# Tuning a minibinder against a ProQ/FinO domain

The target is a ProQ/FinO domain-containing protein from Enterobacterales.

Target sequence: MRPADAVQTLSTHWPGLYAGGQLRPLAIGVREQLFADAERRALPLSKKVIRRCLKTLTRTETYLSGLTAGVACYNADGSVESLIPPERERAATAKLARIQADKPKKQAAKAPATDEKKEH

Starting minibinder: SIEDILNIIVRILSILIDIVDPMLDELYDEEDRGGGDSGEKKRRRARRIAILNFILHHLQQAKFHVNIAIYDVTQERKRRQ

Predicted structure:
């Protein structure tokens, strides 16, 4: 699924998940909320499409970089569910590091940024 | 090294997730098409969906915790340098 298609789908049906054109940090249980809401509203969206949208968008650098401890995460209706715990921030940082390490351009630029990492 | 072992574990978990994830997609597709299915077939499909969601959840949780372990081990090595 293309990121642009996922953004169009989620922003069209659940605009409360977006602020300033960016996907807000999502509550852990948001998938089930989207499933229930799509069924209740009889939206023309399958559970498979919703799963693919979430998978596509939550794996992006942009989304992961916003998962900072103390930042709000949001329910499907746009309300705050809770604040991101430090554990979730650490996992997001680890995922970002792996993504950054896999980039050809980043490999060249990353070598001088963290000299201890270069020793590997 | 410990990082190498943990990274192998993450790769294995990723492979298992990639096996289970499309199975779940396929069952949801069947659910969407299955308005004419018998009640027994619908209940059997629902049980399979529940089992696969349970397995996928725990695979994702395991991967989440191993990624944290990799991060922590990496940061600890940096602090010693």
């Amino acid at each position: 699924m293309r990121p642009a298609d996922a953004v169009q789908t989620l922003s069209t049906h659940w605009p409360g998940l977006y602020a300033g054109g960016q996907l807000r940090p999502l509550a852990i249980g948001v998938r089930e909320q989207l499933f229930a809401d799509a069924e209740r509203r009889a939206l023309p969206l399958s559970k498979k499409v919703i799963r693919r949208c979430l998978k596509t968008l939550t794996r992006t650098e942009t989304y992961l970089s916003g998962l900072t401890a103390g930042v709000a995460c949001y329910n499907a209706d746009g309300s705050v569910e809770s604040l991101i715990p430090p554990e979730r921030e650490r996992a997001a940082t680890a995922k970002l590091a792996r993504i950054q390490a896999d980039k050809p351009k980043k490999q060249a630029a990353k070598a001088p940024a963290t000299d201890e990492k270069k020793e590997h | 090294s410990i990082e190498d072992i943990l990274n192998i574990i993450v790769r294995i978990l990723s492979i298992l997730i990639d096996i289970v994830d499309p199975m779940l997609d396929e069952l949801y597709d069947e659910e969407d098409r299955g308005g004419g299915d018998s009640g027994e077939k619908k209940r059997r499909r629902a049980r399979r969906i529940a089992i696969l969601n349970f397995i996928l959840h725990h695979l994702q949780q395991a991967k989440f915790h191993v990624n944290i372990a990799i991060y922590d081990v990496t940061q600890e090595r940096k602090r010693r340098q």

All structures and binding outcomes here are predicted by computation; none was measured in a lab.

## Helix 1 and the target's Lys47–Arg52 stretch

Round 1 makes Asp25→Gln/Asn67→Met in the binder. Asp25, on helix 1, rests against the target's Lys48 and forms salt bridges with its Arg51 and Arg52. Asn67, on helix 2, only grazes the target's Ala94 and Arg98.

The variant scores far below the starting design, which remains the incumbent, the best design so far. No reliable bound arrangement is predicted. Glutamine can hydrogen-bond but has no negative charge to offer two arginines, a plausible cause, although the methionine may contribute.

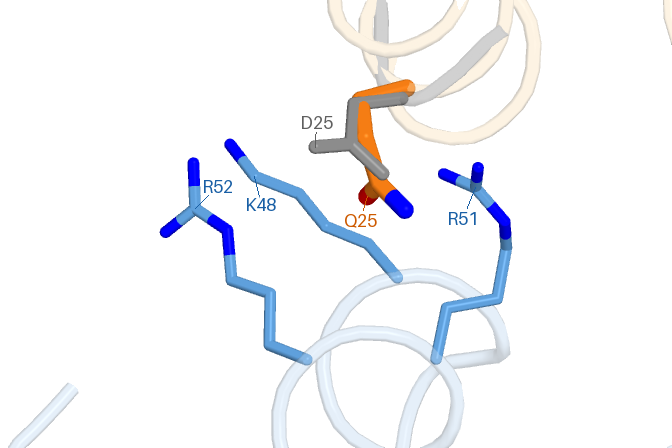
Asp25→Gln overlaid on the earlier design's pose beside target Lys48, Arg51 and Arg52, with the old side chain gray, the new one orange and target residues blue. Only one of the repeated predictions is pictured each time, with dashes for its possible hydrogen bonds; the text counts only contacts that most of the models share.

Round 2 tries Asp25→Phe/Gln81→His, replacing the same salt-bridging aspartate along with the binder's terminal residue, which has no lasting contact with the target.

This also scores far below the incumbent, and its placement on the target is uncertain. An aromatic ring can stack against arginine, but here it is probably a poor substitute for a carboxylate. Since Gln81 has no contact to lose, suspicion falls mainly on position 25.

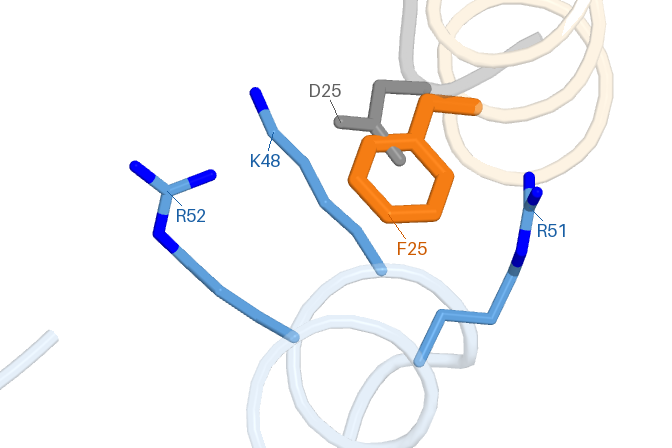
Asp25→Phe with the target's Lys48, Arg51 and Arg52.

Round 3 brings Asp32→Ala/Lys78→Gln. On helix 1, Asp32 brushes the target's Ser46 and Lys47, while Lys78 on helix 2 has no regular partner.

The pair scores above the incumbent and takes its place, so both mutations carry forward. Neither new side chain keeps a contact with the target, so the contacts do not explain the gain, and neither mutation can claim it alone.

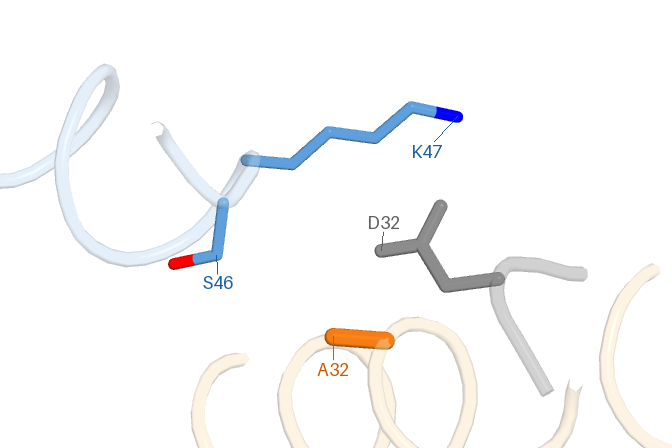
Asp32→Ala near the target's Ser46 and Lys47.

In round 4 the only mutation is Leu24→Ile, at a helix 1 position that lies against the target's Arg51.

It scores level with the incumbent and is not kept. The binder shifts, but Ile24 still leans on Arg51. Arginine has a hydrocarbon stem beneath its charged tip, and either of these similarly sized hydrophobic residues seems able to serve as its neighbor.

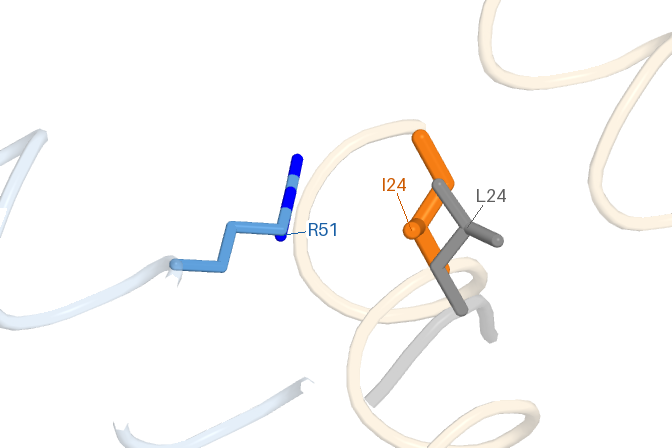
Leu24→Ile beside the target's Arg51.

## Packing and charge on both helices

Round 5 moves to helix 2 with Lys63→Asn/Ile68→Trp. Lys63 makes no consistent contact, whereas Ile68 sits against the target's Ala91.

The result falls far below the incumbent, with no dependable model of the complex. Contact with a residue as small as alanine brings the binder close to the target's backbone, so there may be too little room for tryptophan. An effect from position 63 cannot be excluded.

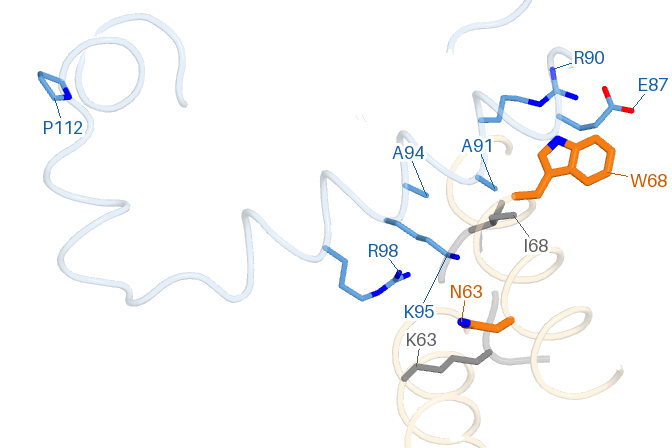
Lys63→Asn/Ile68→Trp with target residues including Arg90, Ala91, Ala94 and Arg98.

Round 6 tests Tyr28→Gln alone. This helix 1 tyrosine lies across the target's Lys47, Lys48 and Arg51.

The mutant scores far below the incumbent and cannot be placed on the target with confidence. Here a single mutation accounts for the drop. A flat aromatic ring suits the long stems and positive tips of lysine and arginine, and the smaller, flexible glutamine probably cannot supply the same surface.

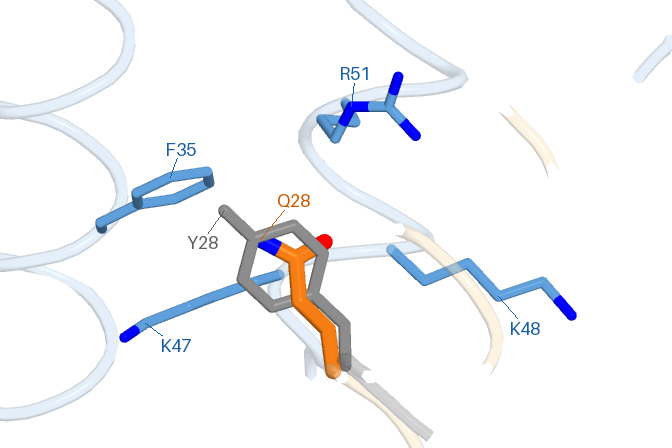
Tyr28→Gln superimposed on the earlier pose, among target Phe35, Lys47, Lys48 and Arg51.

Round 7 makes Glu31→Asp. The binder's Glu31 both nestles against the target's Lys47 and forms a salt bridge with it.

This scores below the incumbent. The pose changes, and Asp31 only skims Lys47. The charge is the same but the side chain is one carbon shorter, which suggests that reach matters here: an acid has to be long enough to meet its partner.

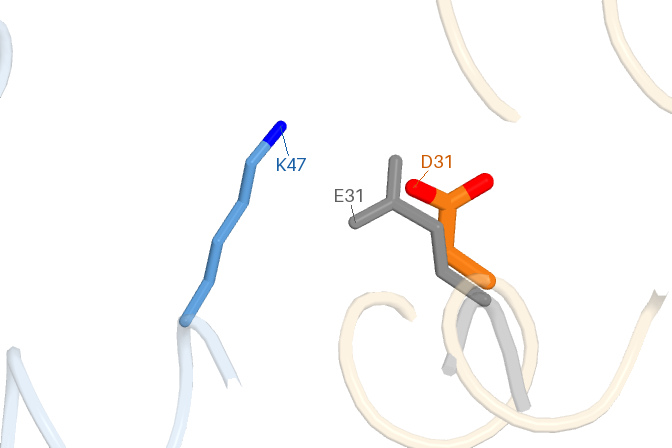
Glu31→Asp next to the target's Lys47.

Round 8 tries Ile68→Leu, at the helix 2 position that rests on the target's Ala91.

The two designs score about the same, and isoleucine stays. In a shifted pose, Leu68 lies against the target's Arg90 instead. The position appears to tolerate a different branching pattern in a medium-sized hydrophobic side chain.

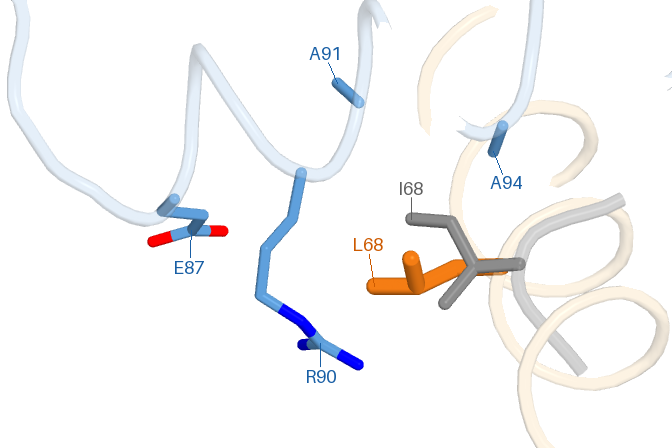
Ile68→Leu with target Glu87, Arg90, Ala91 and Ala94.

Round 9 combines Asp25→Ser/Tyr28→His/Lys63→Arg. Asp25 bridges to the target's Arg51 and Arg52, Tyr28 covers its Lys47, Lys48 and Arg51, and Lys63 has no stable partner.

Together they score far below the incumbent, and no convincing complex emerges. Serine lacks the charge of aspartate, and histidine offers a smaller, more polar ring than tyrosine. Either change could undermine helix 1, but this round cannot separate them from each other or from the new arginine.

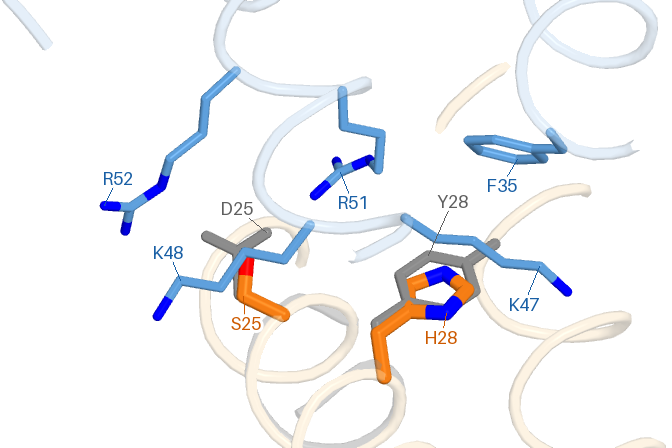
Asp25→Ser/Tyr28→His overlaid on the earlier pose, with target Phe35, Lys47, Lys48, Arg51 and Arg52.

Round 10 makes Asp72→Gln on helix 2, where the aspartate forms a salt bridge with the target's Arg90.

The variant lands below the incumbent. Gln72 holds no steady contact, the binder moves, and its neighboring Tyr71 comes away from the target's Thr93, Ala94 and Ala97. The salt bridge thus seems to do two jobs, pairing charges and keeping this part of the helix where the tyrosine can reach the target.

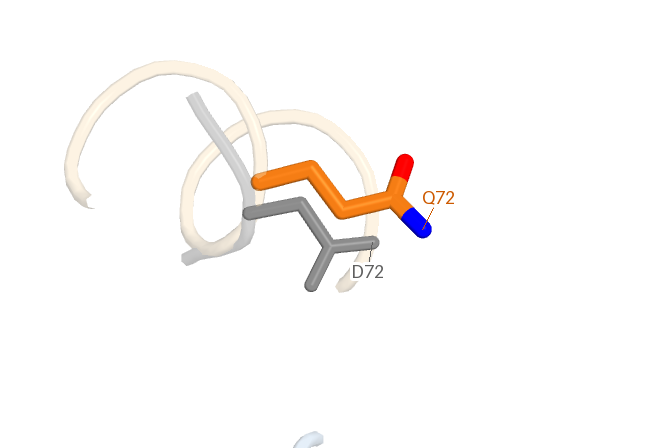
Asp72→Gln with the old binder laid onto the new pose and no target residue near enough to draw.

## Around the target's Lys47, Lys48 and Arg98

Round 11 introduces Val10→Trp/Asp29→Tyr, both on helix 1. Val10 has only a glancing contact with the target's Arg98. Asp29 lies against the target's Lys48 and pairs with its charge.

The design scores far below the incumbent, without a trustworthy bound pose. Losing the salt bridge to Lys48 is one likely reason, and the bulk of tryptophan at position 10 could be another.

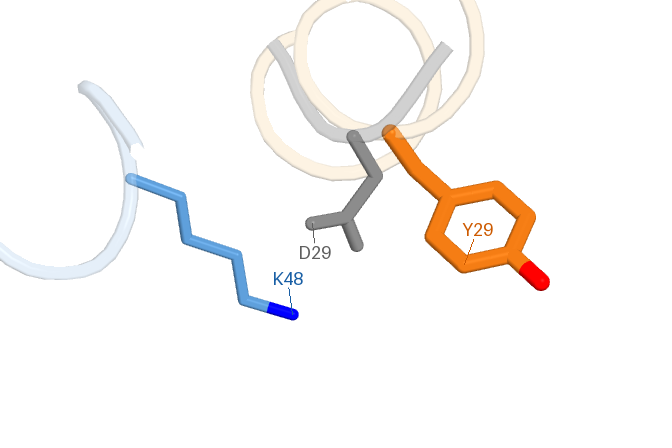
Asp29→Tyr superimposed on the earlier pose beside the target's Lys48.

Round 12 makes Ser14→Trp/Glu31→Trp. Ser14 does not regularly touch the target, while Glu31 is the acid paired with the target's Lys47.

This one comes in far below the incumbent, and the prediction settles on no clear complex. Tryptophan at position 31 cannot make the salt bridge. The drop is larger than with aspartate there, perhaps because the charge is gone entirely, or because one of the large rings crowds the interface.

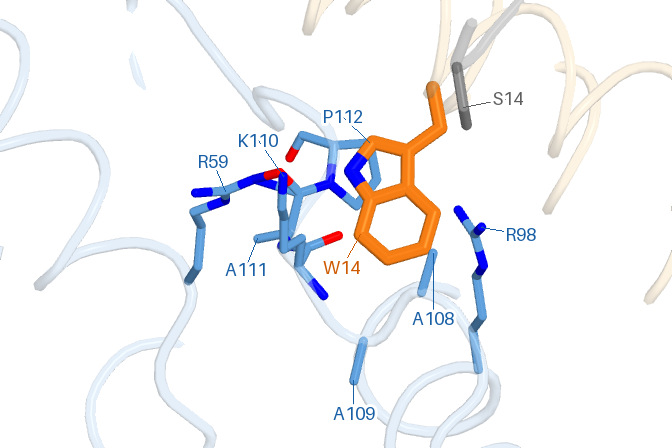
Ser14→Trp overlaid on the earlier pose, with target Arg59, Arg98 and Ala108 through Pro112.

Round 13 pairs two helix 1 mutations, Ile17→Met/Tyr28→Ala. Ile17 has no persistent contact, and Tyr28 spans the target's Lys47, Lys48 and Arg51.

The pair scores far below the incumbent, leaving the binder's position unresolved. Alanine removes the whole ring. Because replacing Tyr28 alone causes a large drop in round 6, its loss is the simplest explanation, though Met17 is never tested separately.

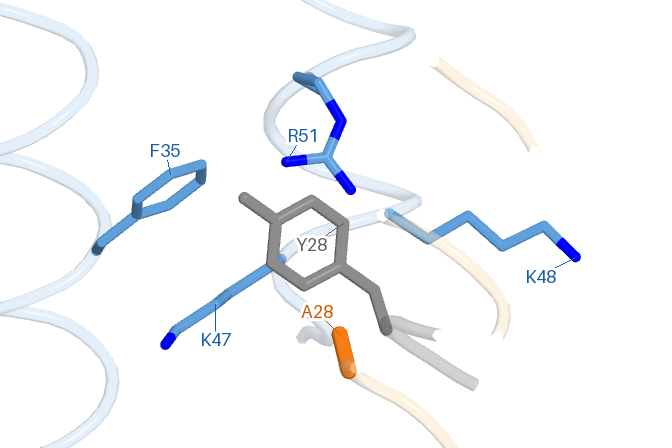
Tyr28→Ala among the target's Phe35, Lys47, Lys48 and Arg51.

Round 14 tries Glu31→Asp/Ile68→Lys, changing the binder residues that meet the target's Lys47 and Ala91, respectively.

It ranks far below the incumbent and yields no reliable pose. Asp31 alone costs less in round 7, so the lysine probably adds to the damage. It replaces a hydrophobic contact with a positive charge near the target's Arg90, where repulsion would be expected.

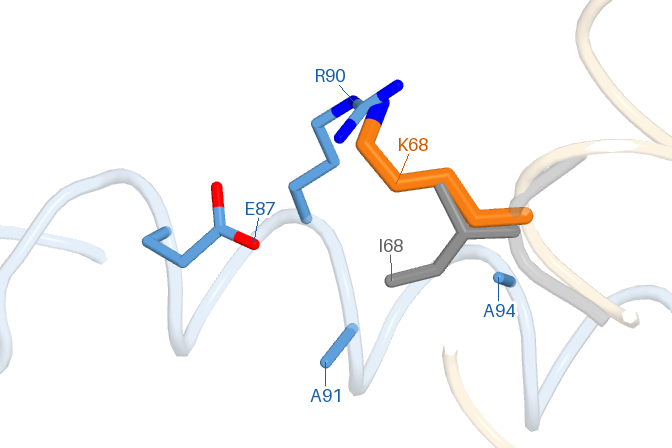
Ile68→Lys laid onto the earlier pose, near target Glu87, Arg90, Ala91 and Ala94.

Round 15 makes Val10→Pro, at the helix 1 position that just reaches the target's Arg98.

The score is essentially unchanged, and the incumbent keeps its valine. The pose shifts, with Pro10 still in only light contact with Arg98. Proline usually disrupts a helix, and the contacts do not explain why it is tolerated here, so this is weak grounds for using it in other helices.

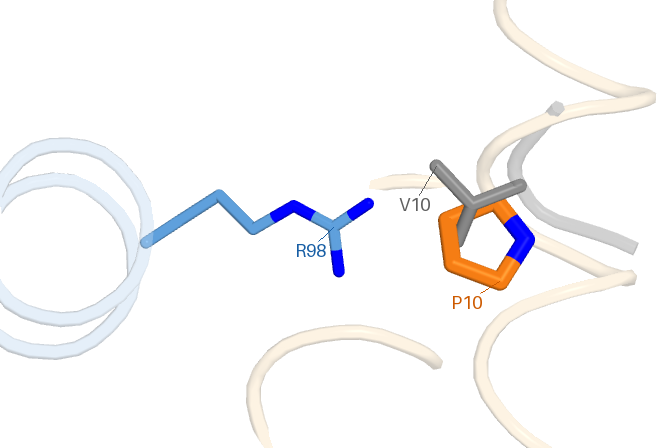
Val10→Pro near the target's Arg98.

Round 16 combines Asp18→Asn/Leu24→Ile/Asn67→Asp. Asp18 has no steady partner, Leu24 rests on the target's Arg51, and Asn67 lightly touches its Ala94 and Arg98.

The combination scores above the incumbent, and all three mutations carry forward. Asp67 now forms a salt bridge with Arg98, Ile24 keeps the contact with Arg51, and Asn18 remains unengaged. As the pose shifts, the binder's Ile68 leaves the target's Ala91, and its Tyr71 leaves Thr93 and Ala94.

The new salt bridge is the most likely source of the gain, especially as Ile24 alone makes no clear difference in round 4. Still, no variant isolates Asp67, and Asn18 may contribute.

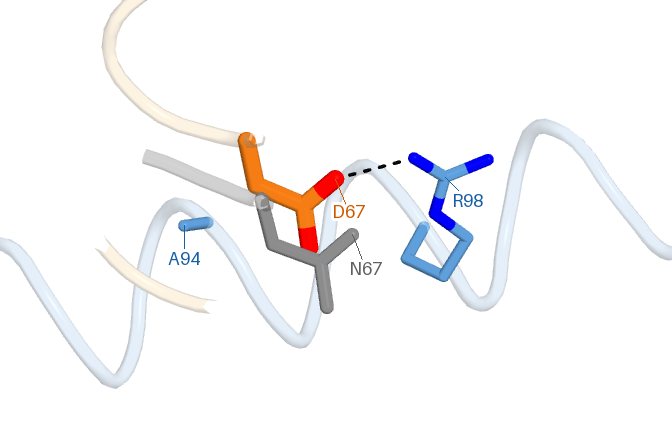
Asn67→Asp with the target's Ala94 and Arg98.

Round 17 makes Glu31→Leu/Ala32→Gly. In the incumbent, Glu31 lies along the target's Lys47 and forms a salt bridge with it, while Ala32 grazes the target's Ser46.

The variant scores far below the incumbent. In the altered pose, Leu31 hardly meets Lys47 and Gly32 has no lasting contact. Leucine cannot pair with a charge, which fits the other results at position 31, and glycine may add to the cost by loosening the helix.

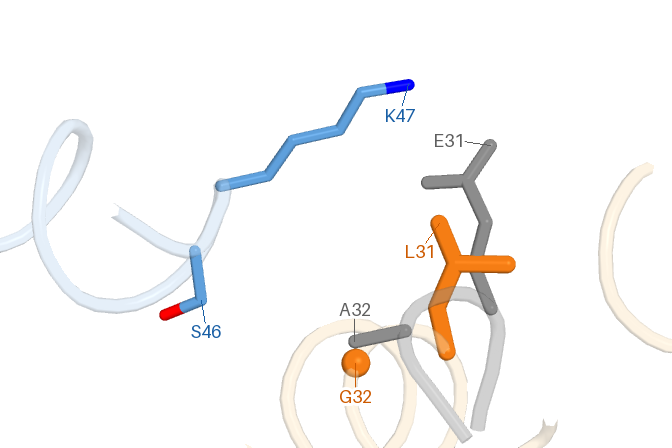
Glu31→Leu/Ala32→Gly beside the target's Ser46 and Lys47.

## Helix 2 and the target's Ala91

Round 18 tests Phe64→Met alone. The binder's phenylalanine sits against the target's Ala91.

The mutant scores far above the incumbent and replaces it. Met64 still touches Ala91, but the binder resettles: Ile68 regains the target's Ala91, and Tyr71 returns to its Thr93 and Ala94. A hydrogen bond from the binder's Asn53 to the target's Arg31 is lost.

This gain belongs to one mutation. Methionine is hydrophobic like phenylalanine but slimmer and more flexible, which probably lets helix 2 lie snugly against the target while keeping the salt bridge from Asp67.

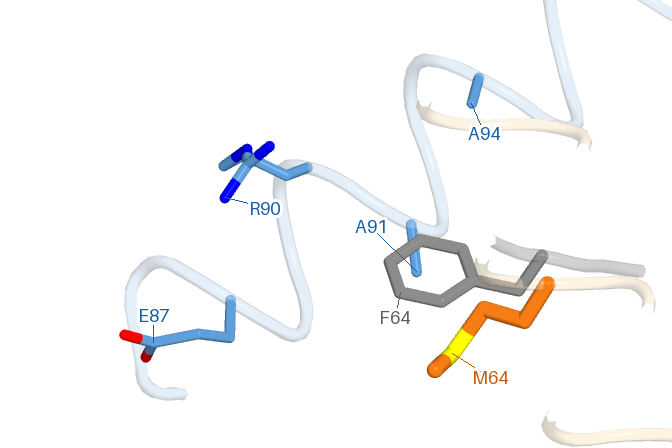
Phe64→Met with target Glu87, Arg90, Ala91 and Ala94.

## The whole interface

The best design is the one from round 18, carrying Asp18→Asn/Leu24→Ile/Asp32→Ala/Phe64→Met/Asn67→Asp/Lys78→Gln. It scores far above the starting design, and its interface is predicted with confidence.

Its sequence: SIEDILNIIVRILSILINIVDPMIDELYDEEARGGGDSGEKKRRRARRIAILNFILHHLQQAKMHVDIAIYDVTQERQRRQ

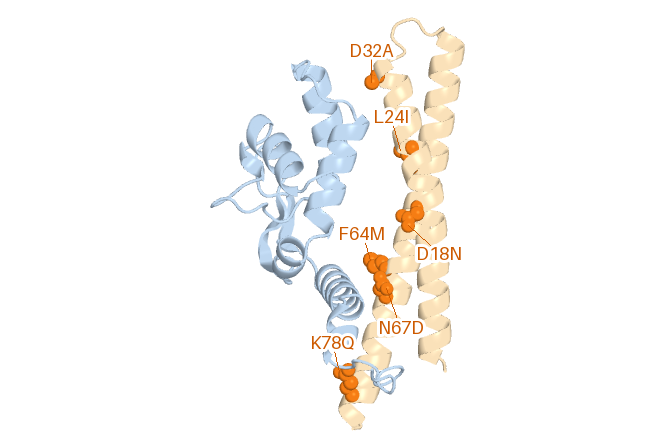
The whole final complex, with the target pale blue, the binder pale orange and side chains that differ from the start shown as orange spheres.

The predictions favor a binder that meets this target's lysines and arginines with well-placed acids. On helix 1, Asp21 pairs with the target's Arg51 and Lys55, Asp25 with Arg51 and Arg52, Asp29 with Lys48, and Glu31 with Lys47. Position 31 appears to need the length of glutamate. The case for Asp25 and Asp29 rests on combined mutations, and that for Asp21 on modelled contacts alone. Among these acids, the predictions favor a tyrosine at position 28, which in the best design lies against the target's Phe35, Lys47 and Arg51. Either leucine or isoleucine serves at position 24.

On helix 2, they favor hydrophobic side chains that fit the target's small residues: flexible Met64 on Ala91, isoleucine or leucine at 68 beside Arg90 and Ala91, and Tyr71, never itself mutated, over Thr93, Ala94 and Ala97. Acids flank this patch, with Asp72 reaching the target's Arg90 and Asp67 its Arg98, which also hydrogen-bonds to the binder's Asn7.

For predicted binding, the changes to avoid are neutralizing the salt-bridging acids, shortening Glu31 and removing the ring of Tyr28. A very bulky or positively charged residue at position 68 probably belongs with them.